# Fitting a nanobody to an Hsp90 activator homologue domain

A binder at this site faces two kinds of chemistry side by side. Aromatic and aliphatic side chains form a greasy patch between helices and strands, while the rim offers an aspartate, arginines and exposed loop backbone. The problem is to cover the nonpolar surface while giving partners to the polar groups that lose their water.

The target is the Activator of Hsp90 ATPase homologue 1/2-like C-terminal domain-containing protein from Hyphomicrobiales, and the binder is a 125-residue nanobody (VHH). All structures and binding outcomes here are computed, not measured in a laboratory.

Target sequence: MTIHQEVHFKGTPKDIYDLLLNSARFQAMTGGRSAHISTHEGGEVSMFGGDIEARNVELVPNRRIVQTWRSRAWPEGIFSIVRFELQADGTGTRLVFDQNGYPQATHHMLEDGWQKMYWGPMNHALKHH

Starting nanobody: EVQLVESGGGLVQPGGSLTLSCAASGFDIDFISMAWYRQAPGKKRELVAGIFLFASTYYMDSVKGRFTISRDNAKNSVYLQMNSLRAEDTAVYYCATVLKRSGGNLGREEGFDLWGQGTLVTVSS

In silico complex, binder last:
Amino acid sequence: MTIHQEVHFKGTPKDIYDLLLNSARFQAMTGGRSAHISTHEGGEVSMFGGDIEARNVELVPNRRIVQTWRSRAWPEGIFSIVRFELQADGTGTRLVFDQNGYPQATHHMLEDGWQKMYWGPMNHALKHH
Amino acid sequence: EVQLVESGGGLVQPGGSLTLSCAASGFDIDFISMAWYRQAPGKKRELVAGIFLFASTYYMDSVKGRFTISRDNAKNSVYLQMNSLRAEDTAVYYCATVLKRSGGNLGREEGFDLWGQGTLVTVSS
């Protein structure tokens, strides 16, 4: 099974890209939970106080982010691949999101969780920026 | 004020069931991992079950298949359903949070910051 979601944001592709890769902004939008996010391909990422770990695989400025992505609670060595594609869409941005490789039992919880932990907070942060 | 309040402990026979509740007040649990710990007399406090972001869960081996951790964000609460209870499950059960901060001047937090007062579970024939 895989997850595919499409979300529209009022901000530019740059605004969305920065929210996802700027440590201070990510931390602020996620209730102050610590974030350390490398801006380089191959760089390490820690989010939500370390509960989510990732590594940047491919970074195309303002257009695409690909990461390995895992919960700390997953078995050692298990990770998913997430892809954020950003497309200018009228006065805003369409984000096309895909996730593969996660433990099958977590599918519905991950599917619901992206709205609550990412898209919702991102929308809120854009209203304040 | 920020606090966690456990409830639902009690005396139960082996093979019985209990549901523990942990109510959070003064903060939202939406972005916070939550856990249940227990401490039996003369023993170290041990992690029993955890519920992490995106609803990922952890269970210590001895409770797998018997205990279920869950979260109800609308009630700002975490639960531990304990089935098929055994004498070795007798302990004070604590609810706890993991509150982590970014680096810099605020520092980096590790482990759990906030604990409840505990609720006693006694499994006895």

Residues are numbered sequentially along each chain, not by an antibody scheme. In each trial, replacements chosen by a script are made in the running best nanobody and judged against it.

## 1. F31Y

In CDR1, F31 rests against target T30, F48, M117 and P121, and its backbone hydrogen-bonds to target R33. With tyrosine here, the design underperforms the start in silico and is dropped. The variant has no reliable pose, but the added hydroxyl may be hard to accommodate in this arrangement of the interface.

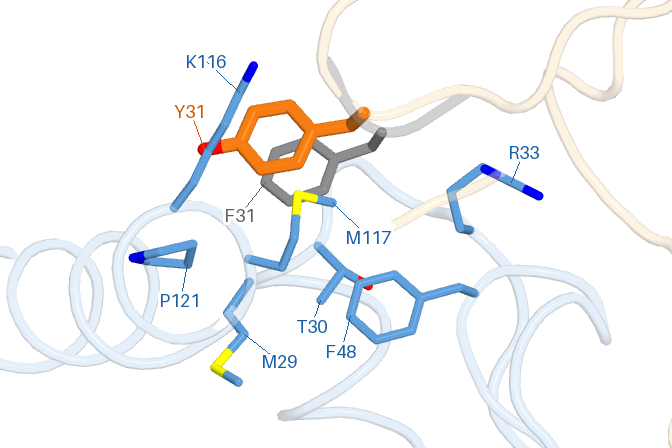
F31Y near target T30, F48, M117 and P121, with the old side chain gray, the new one orange and target residues blue. Dashes in these pictures mark polar contacts in a single prediction; the text follows the consensus of the predictions, so the two can differ.

## 2. L53I + S56G + G103L + N105S

In CDR2, L53 lies against target F48 and D51, while S56 grazes target S71, A73 and W74. G103 and N105 in CDR3 make no lasting contact. Predicted binding is improved, and this becomes the running best.

I53 keeps the leucine's partners and adds target M117, and neighboring F54 gains target F48. G56 brushes target M109, L103 brushes target E53, and S105 stays free. Fuller nonpolar packing by CDR2 is a plausible cause, though no single replacement can be credited.

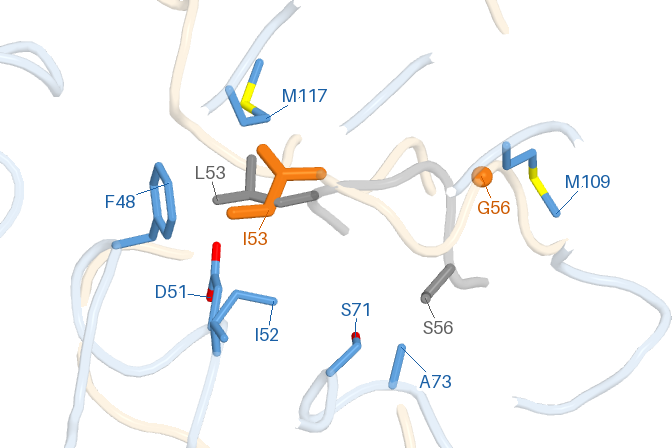
L53I and S56G with target F48, D51, S71, A73, M109 and M117.

## 3. V98K

V98 in CDR3 makes only glancing contact with target R33, D51 and R72. The lysine variant ranks lower, so valine stays. It cannot be placed on the target with confidence, which leaves no contacts to explain the result.

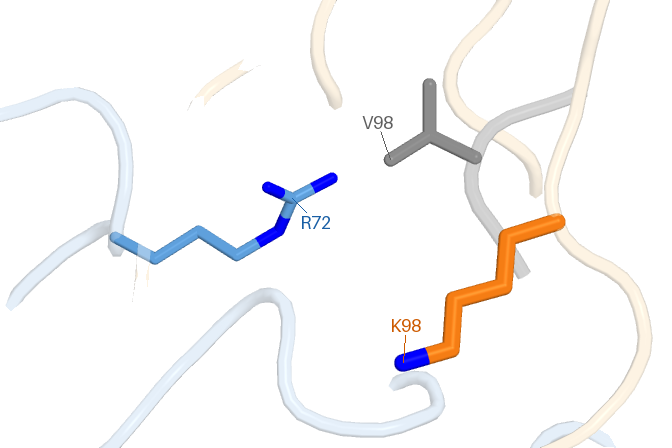
V98K laid onto the earlier design's pose, beside target R72.

## 4. D30I + I32N + F54V + A55S

In CDR1, D30 skims target M117 and I32 skims target R33. In CDR2, A55 lightly meets target S71, A73 and M109, whereas F54 sits in a pocket of target F48, I52, W69, L110, G113, W114, M117 and Y118. Predicted affinity falls sharply, and the set is discarded. No dependable pose emerges. Valine probably underfills the pocket, but the other replacements may share the blame.

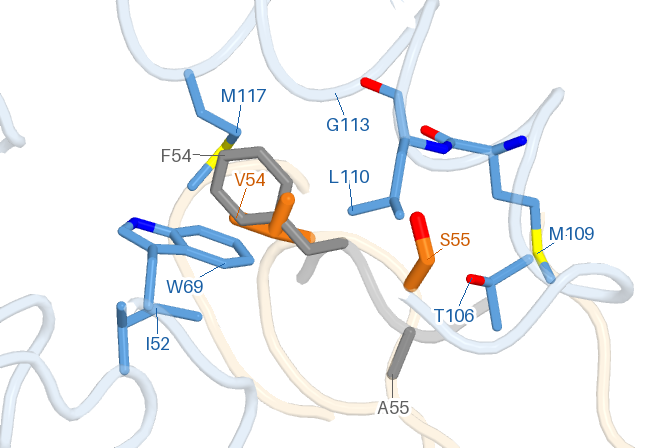
F54V and A55S among target I52, W69, M109, L110 and M117.

## 5. S102G

S102 in CDR3 has no stable partner on the target. Glycine makes a poorer predicted binder and is not kept. It finds no partner either, but binder L99 loses target R33 while binder L106 picks up target E44. These indirect changes suggest that a more flexible backbone lets the loop settle less favorably.

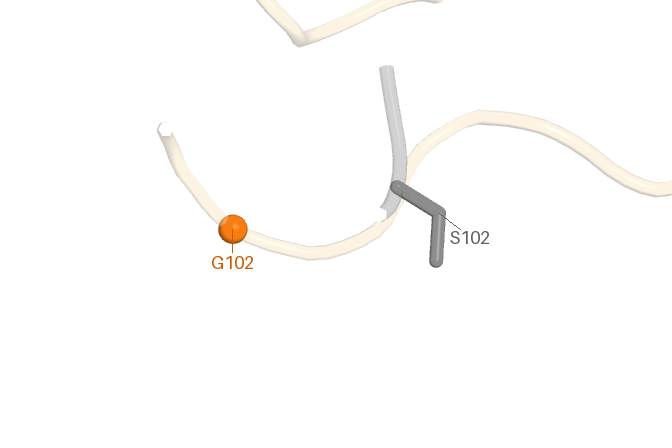
S102G with the old binder laid onto the new pose and no target residue near enough to draw.

## 6. V98Y

Tyrosine replaces the valine at the fringe of target R33, D51 and R72. Predicted binding is reduced, leaving the running best as it is. The pose is uncertain, so it is only a guess that the bulky ring fits this polar rim badly.

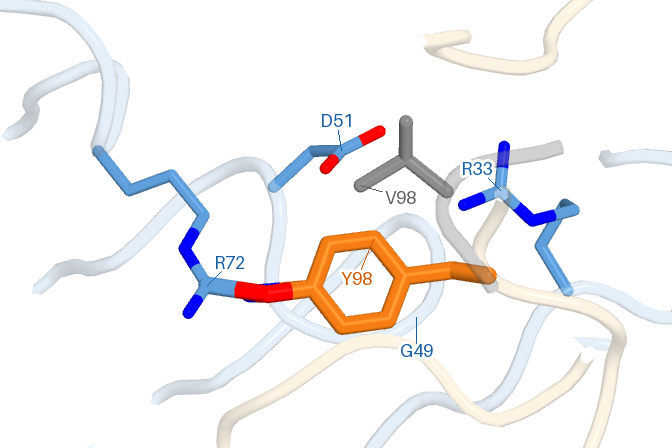
V98Y with target R33, G49, D51 and R72.

## 7. F31P

Binder F31 covers target T30, G31, F48, M117 and P121, with its backbone bonded to target R33. The proline variant ranks far lower and is rejected. Its placement is unresolved. Proline removes the aromatic ring, lacks a backbone NH and restricts the loop's shape, so it could upset packing and hydrogen bonding together.

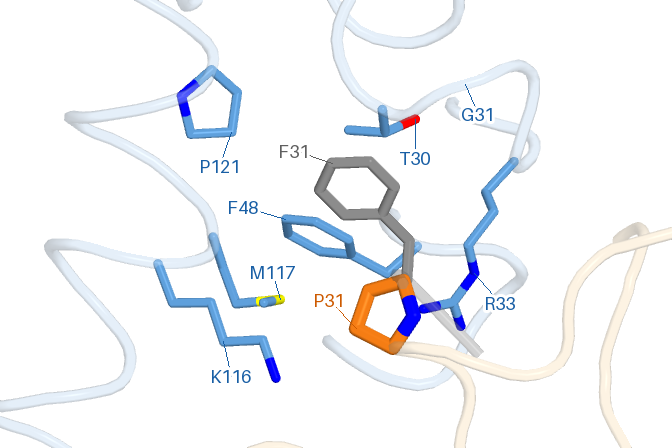
F31P with target T30, G31, R33, F48, M117 and P121.

## 8. F54N

This trial changes F54 alone, in the pocket whose lining includes target F48, I52, W69, W114 and Y118. Asparagine gives a much poorer predicted binder, and phenylalanine is retained. There is no trustworthy pose. A small amide would be expected to leave space unfilled and shed its water with little hydrogen bonding in return.

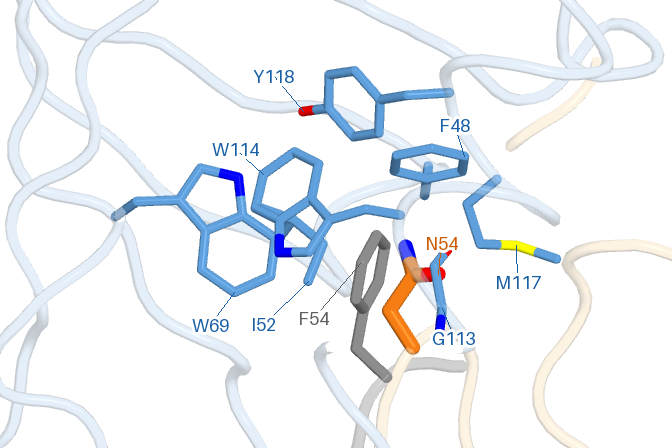
F54N laid onto the earlier design's pose, among target F48, I52, W69, W114, M117 and Y118.

## 9. F54K

Lysine takes the place of the same ring, enclosed by the target's aromatics, L110 and M117. Predicted affinity falls steeply, so F54 stays. Again the binding position is undetermined. Lysine has length, but burying its charge is likely costly. Together with trial 8, this suggests that the pocket needs a large nonpolar occupant.

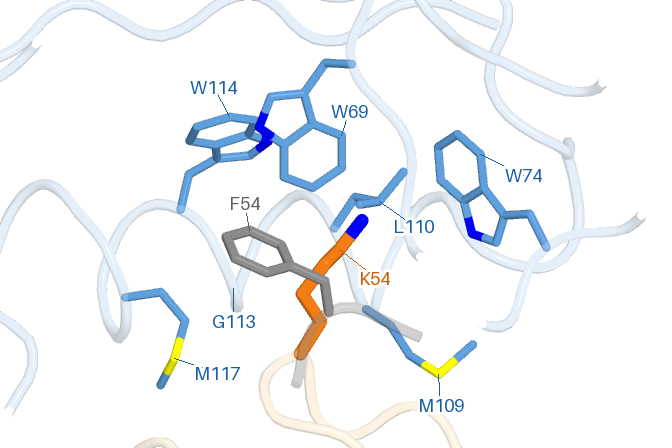
F54K laid onto the earlier design's pose, among target W69, L110, W114 and M117.

## 10. G107L

G107 in CDR3 makes no persistent contact with the target. The leucine variant outperforms the running best in silico and takes its place.

L107 itself only grazes target A73, but the pose shifts. Backbone hydrogen bonds appear between binder S33 and target D51, binder V98 and target R33, and binder K100 and target S34, while binder L99 leaves target R33. The benefit seems indirect: replacing glycine may steer CDR3 toward a shape that better matches the rim.

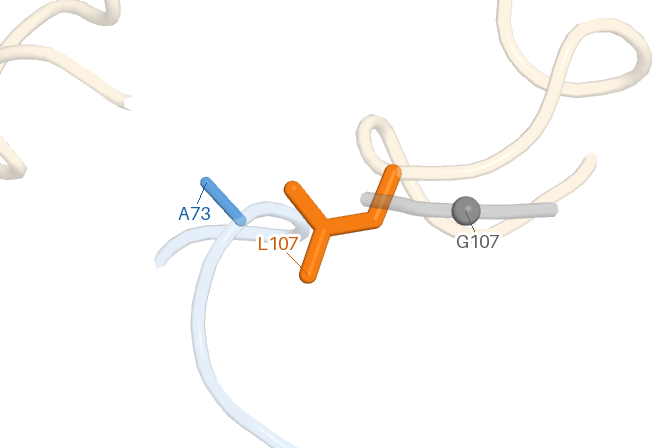
G107L near target A73, with the old binder laid onto the new pose.

## 11. S102R

In the shifted pose, binder S102 shares a main-chain hydrogen bond with target G49 and nestles against target G50 and R72. With arginine the design ranks lower, and serine remains. R102 only skims those residues, the bond to G49 is gone, and binder K100 loses its bond to target S34. A small side chain probably lets the two backbones approach more closely.

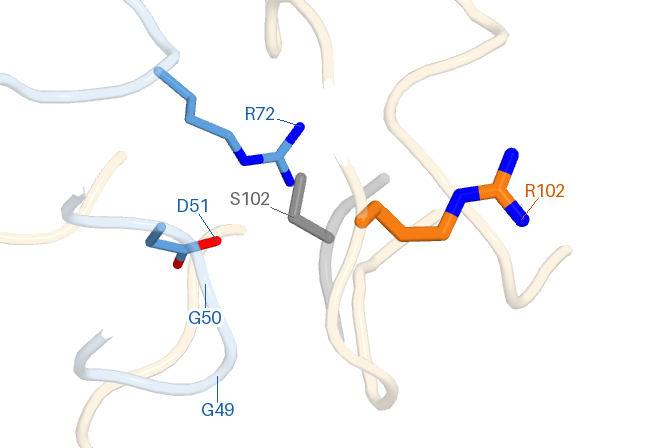
S102R beside target G49, G50, D51 and R72.

## 12. S105H

S105 in CDR3 is in faint contact with target R72. Histidine reduces predicted binding and is not adopted. H105 hydrogen-bonds to the backbone of target R72 and leans on target A73, but binder L106 loses its main-chain bond with R72. The new contacts appear to be worth less than the backbone pairing they displace.

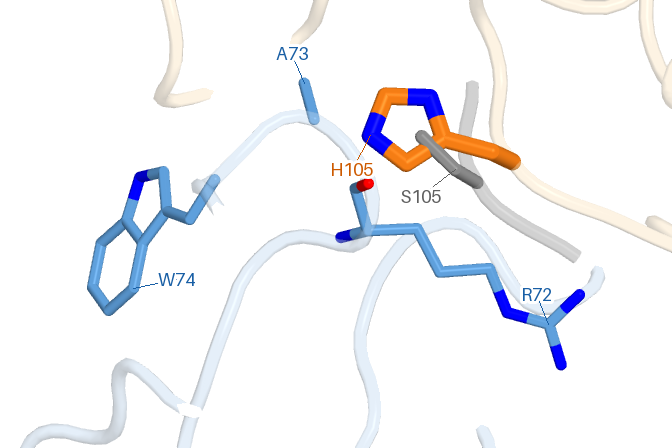
S105H beside target R72, A73 and W74.

## 13. A55L

A55 in CDR2 just reaches target S71, A73, W74 and T106. The leucine variant underperforms in silico, so alanine is kept. L55 presses more fully against the same residues, and binder I53 gains target I52. These added contacts do not explain the lower rank.

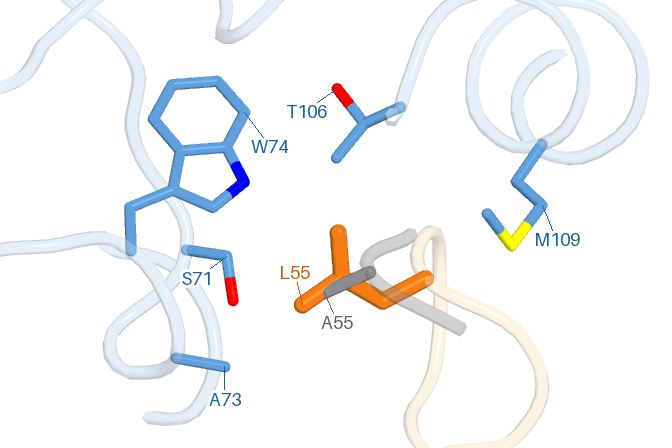
A55L with target S71, A73, W74, T106 and M109.

## 14. V98Q

Binder V98 now lies against target G49 and has a backbone hydrogen bond to target R33. Predicted affinity falls with glutamine, and the running best stands. Q98 keeps that bond and adds hydrogen bonds to target R33 and the backbone of target G49. As in trial 12, however, binder L106 loses its main-chain pairing with target R72, which may outweigh the gains.

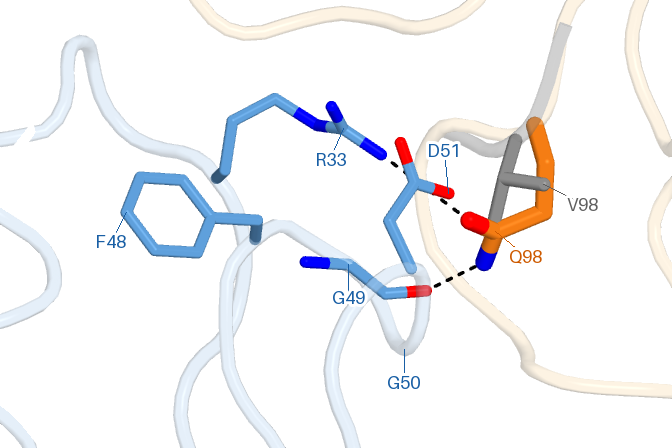
V98Q with target R33, G49 and D51.

## 15. F31Y

Tyrosine is tried in the current design, where F31 still contacts target T30, G31, F48, M117 and P121 and bonds through its backbone to target R33. Predicted binding is essentially unchanged, and F31 is carried forward. Y31 reproduces all these contacts. Compared with trial 1, the interface now seems able to accommodate the hydroxyl, though without profiting from it.

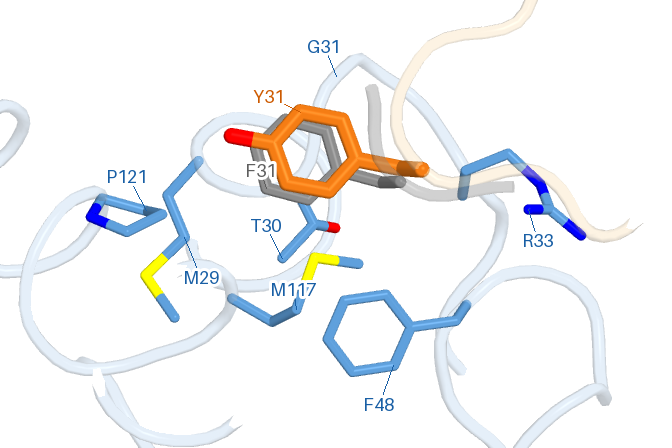
F31Y with target T30, G31, R33, F48, M117 and P121.

## 16. V98K

Lysine again replaces V98, which now touches target G49 and is backbone-bonded to target R33. Predicted affinity rises sharply, making this the running best.

K98 keeps the backbone bond, forms a salt bridge with target D51 and hydrogen-bonds to the backbone of target G49, although it sits near the like charge of target R33. Binder I53, A55 and R101 gain packing against target I52, M109 and S34, respectively. The backbone bonds of binder S33 and K100 are lost, as is the contact of binder S102 with target G50.

Neutral glutamine also reaches G49 without benefit, so the salt bridge is a likely source of the gain. This design differs from that of trial 3 only by G107L, suggesting that the shifted pose is what lets lysine pair with D51.

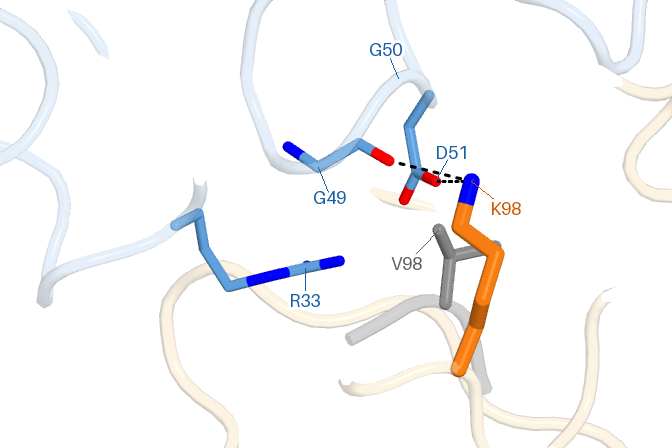
V98K with target R33, G49, G50 and D51.

## 17. R101T

R101 in CDR3 stretches along target S34 and H36 and hydrogen-bonds to target H36 and S46. Threonine yields a far poorer predicted binder, so arginine stays. T101 bonds to target S34 and touches target G49 but no longer engages H36 or S46. Binder I53 and A55 also lose target I52 and M109. Arginine's reach and hydrogen-bond donors probably secure this edge and help seat CDR2.

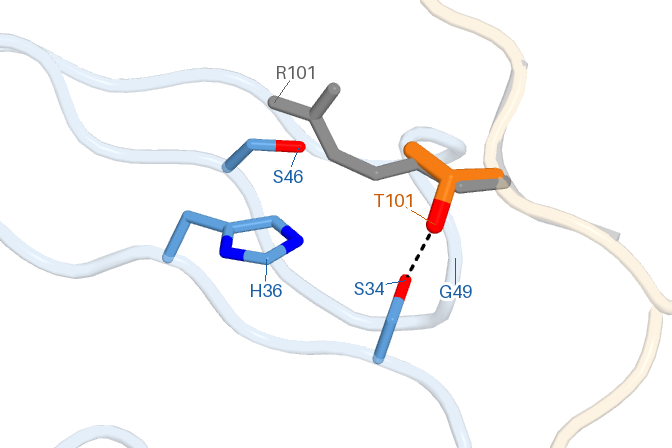
R101T with target S34, H36, S46 and G49.

## 18. D30T + S33G + A55Y + L106K

Binder D30 brushes target M117, S33 hydrogen-bonds to target D51, and A55 rests on target M109. Binder L106 lies across target D51, R72 and A73, pairing its backbone with that of R72. Predicted binding is greatly reduced, and none of the replacements is kept. No credible pose is found. A lost hydrogen bond, crowding at binder position 55 and a positive charge beside target R72 are all possible causes that this trial cannot separate.

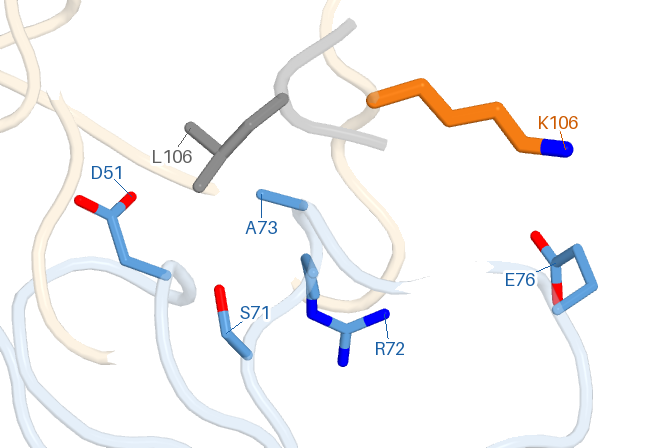
L106K laid onto the earlier design's pose, near target D51, R72, A73 and E76.

## The resulting design

The best design overall comes from trial 16 and carries L53I + S56G + V98K + G103L + N105S + G107L. It is a far better predicted binder than the start, with a confidently modelled interface.

Final nanobody: EVQLVESGGGLVQPGGSLTLSCAASGFDIDFISMAWYRQAPGKKRELVAGIFIFAGTYYMDSVKGRFTISRDNAKNSVYLQMNSLRAEDTAVYYCATKLKRSLGSLLREEGFDLWGQGTLVTVSS

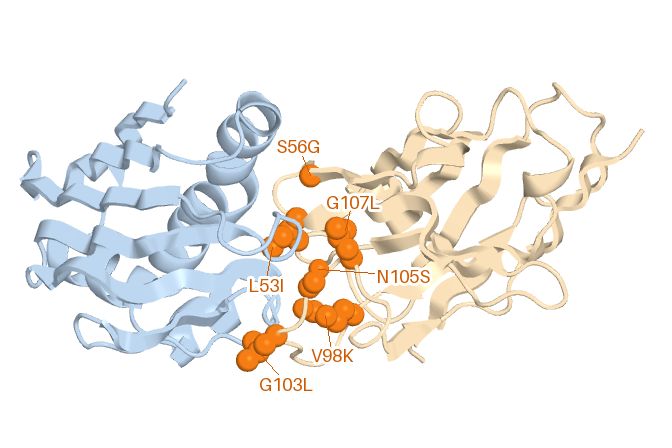
The whole final complex, with the target pale blue, the binder pale orange and side chains that differ from the start as orange spheres.

## What this target wants from a binder

On the greasy patch, the predictions favor aromatic anchors. Binder F54 fills the pocket around target W69, W114 and Y118, and binder F31 covers target F48, M117 and P121, with tyrosine an equal substitute at 31 only in the later design tested. Aliphatic I53 extends the binder's nonpolar face, while alanine is preferred to leucine at 55.

On the rim, they favor long, basic side chains in specific places. Binder K98 pairs with target D51, an advantage seen only with L107 present, and binder R101 reaches target H36 and S46. Binder S33 also bonds to target D51. Backbone pairing appears to matter as well, with the binder's small S102 against target G49 and its L106 against target R72.

The predictions argue against polar or charged residues at binder position 54, proline at 31, a short side chain at 101, glycine or arginine at 102, and new side-chain contacts that cost the backbone bond to target R72. They also favor revisiting a rejected replacement once the pose has moved, because the same side chain can then meet different partners.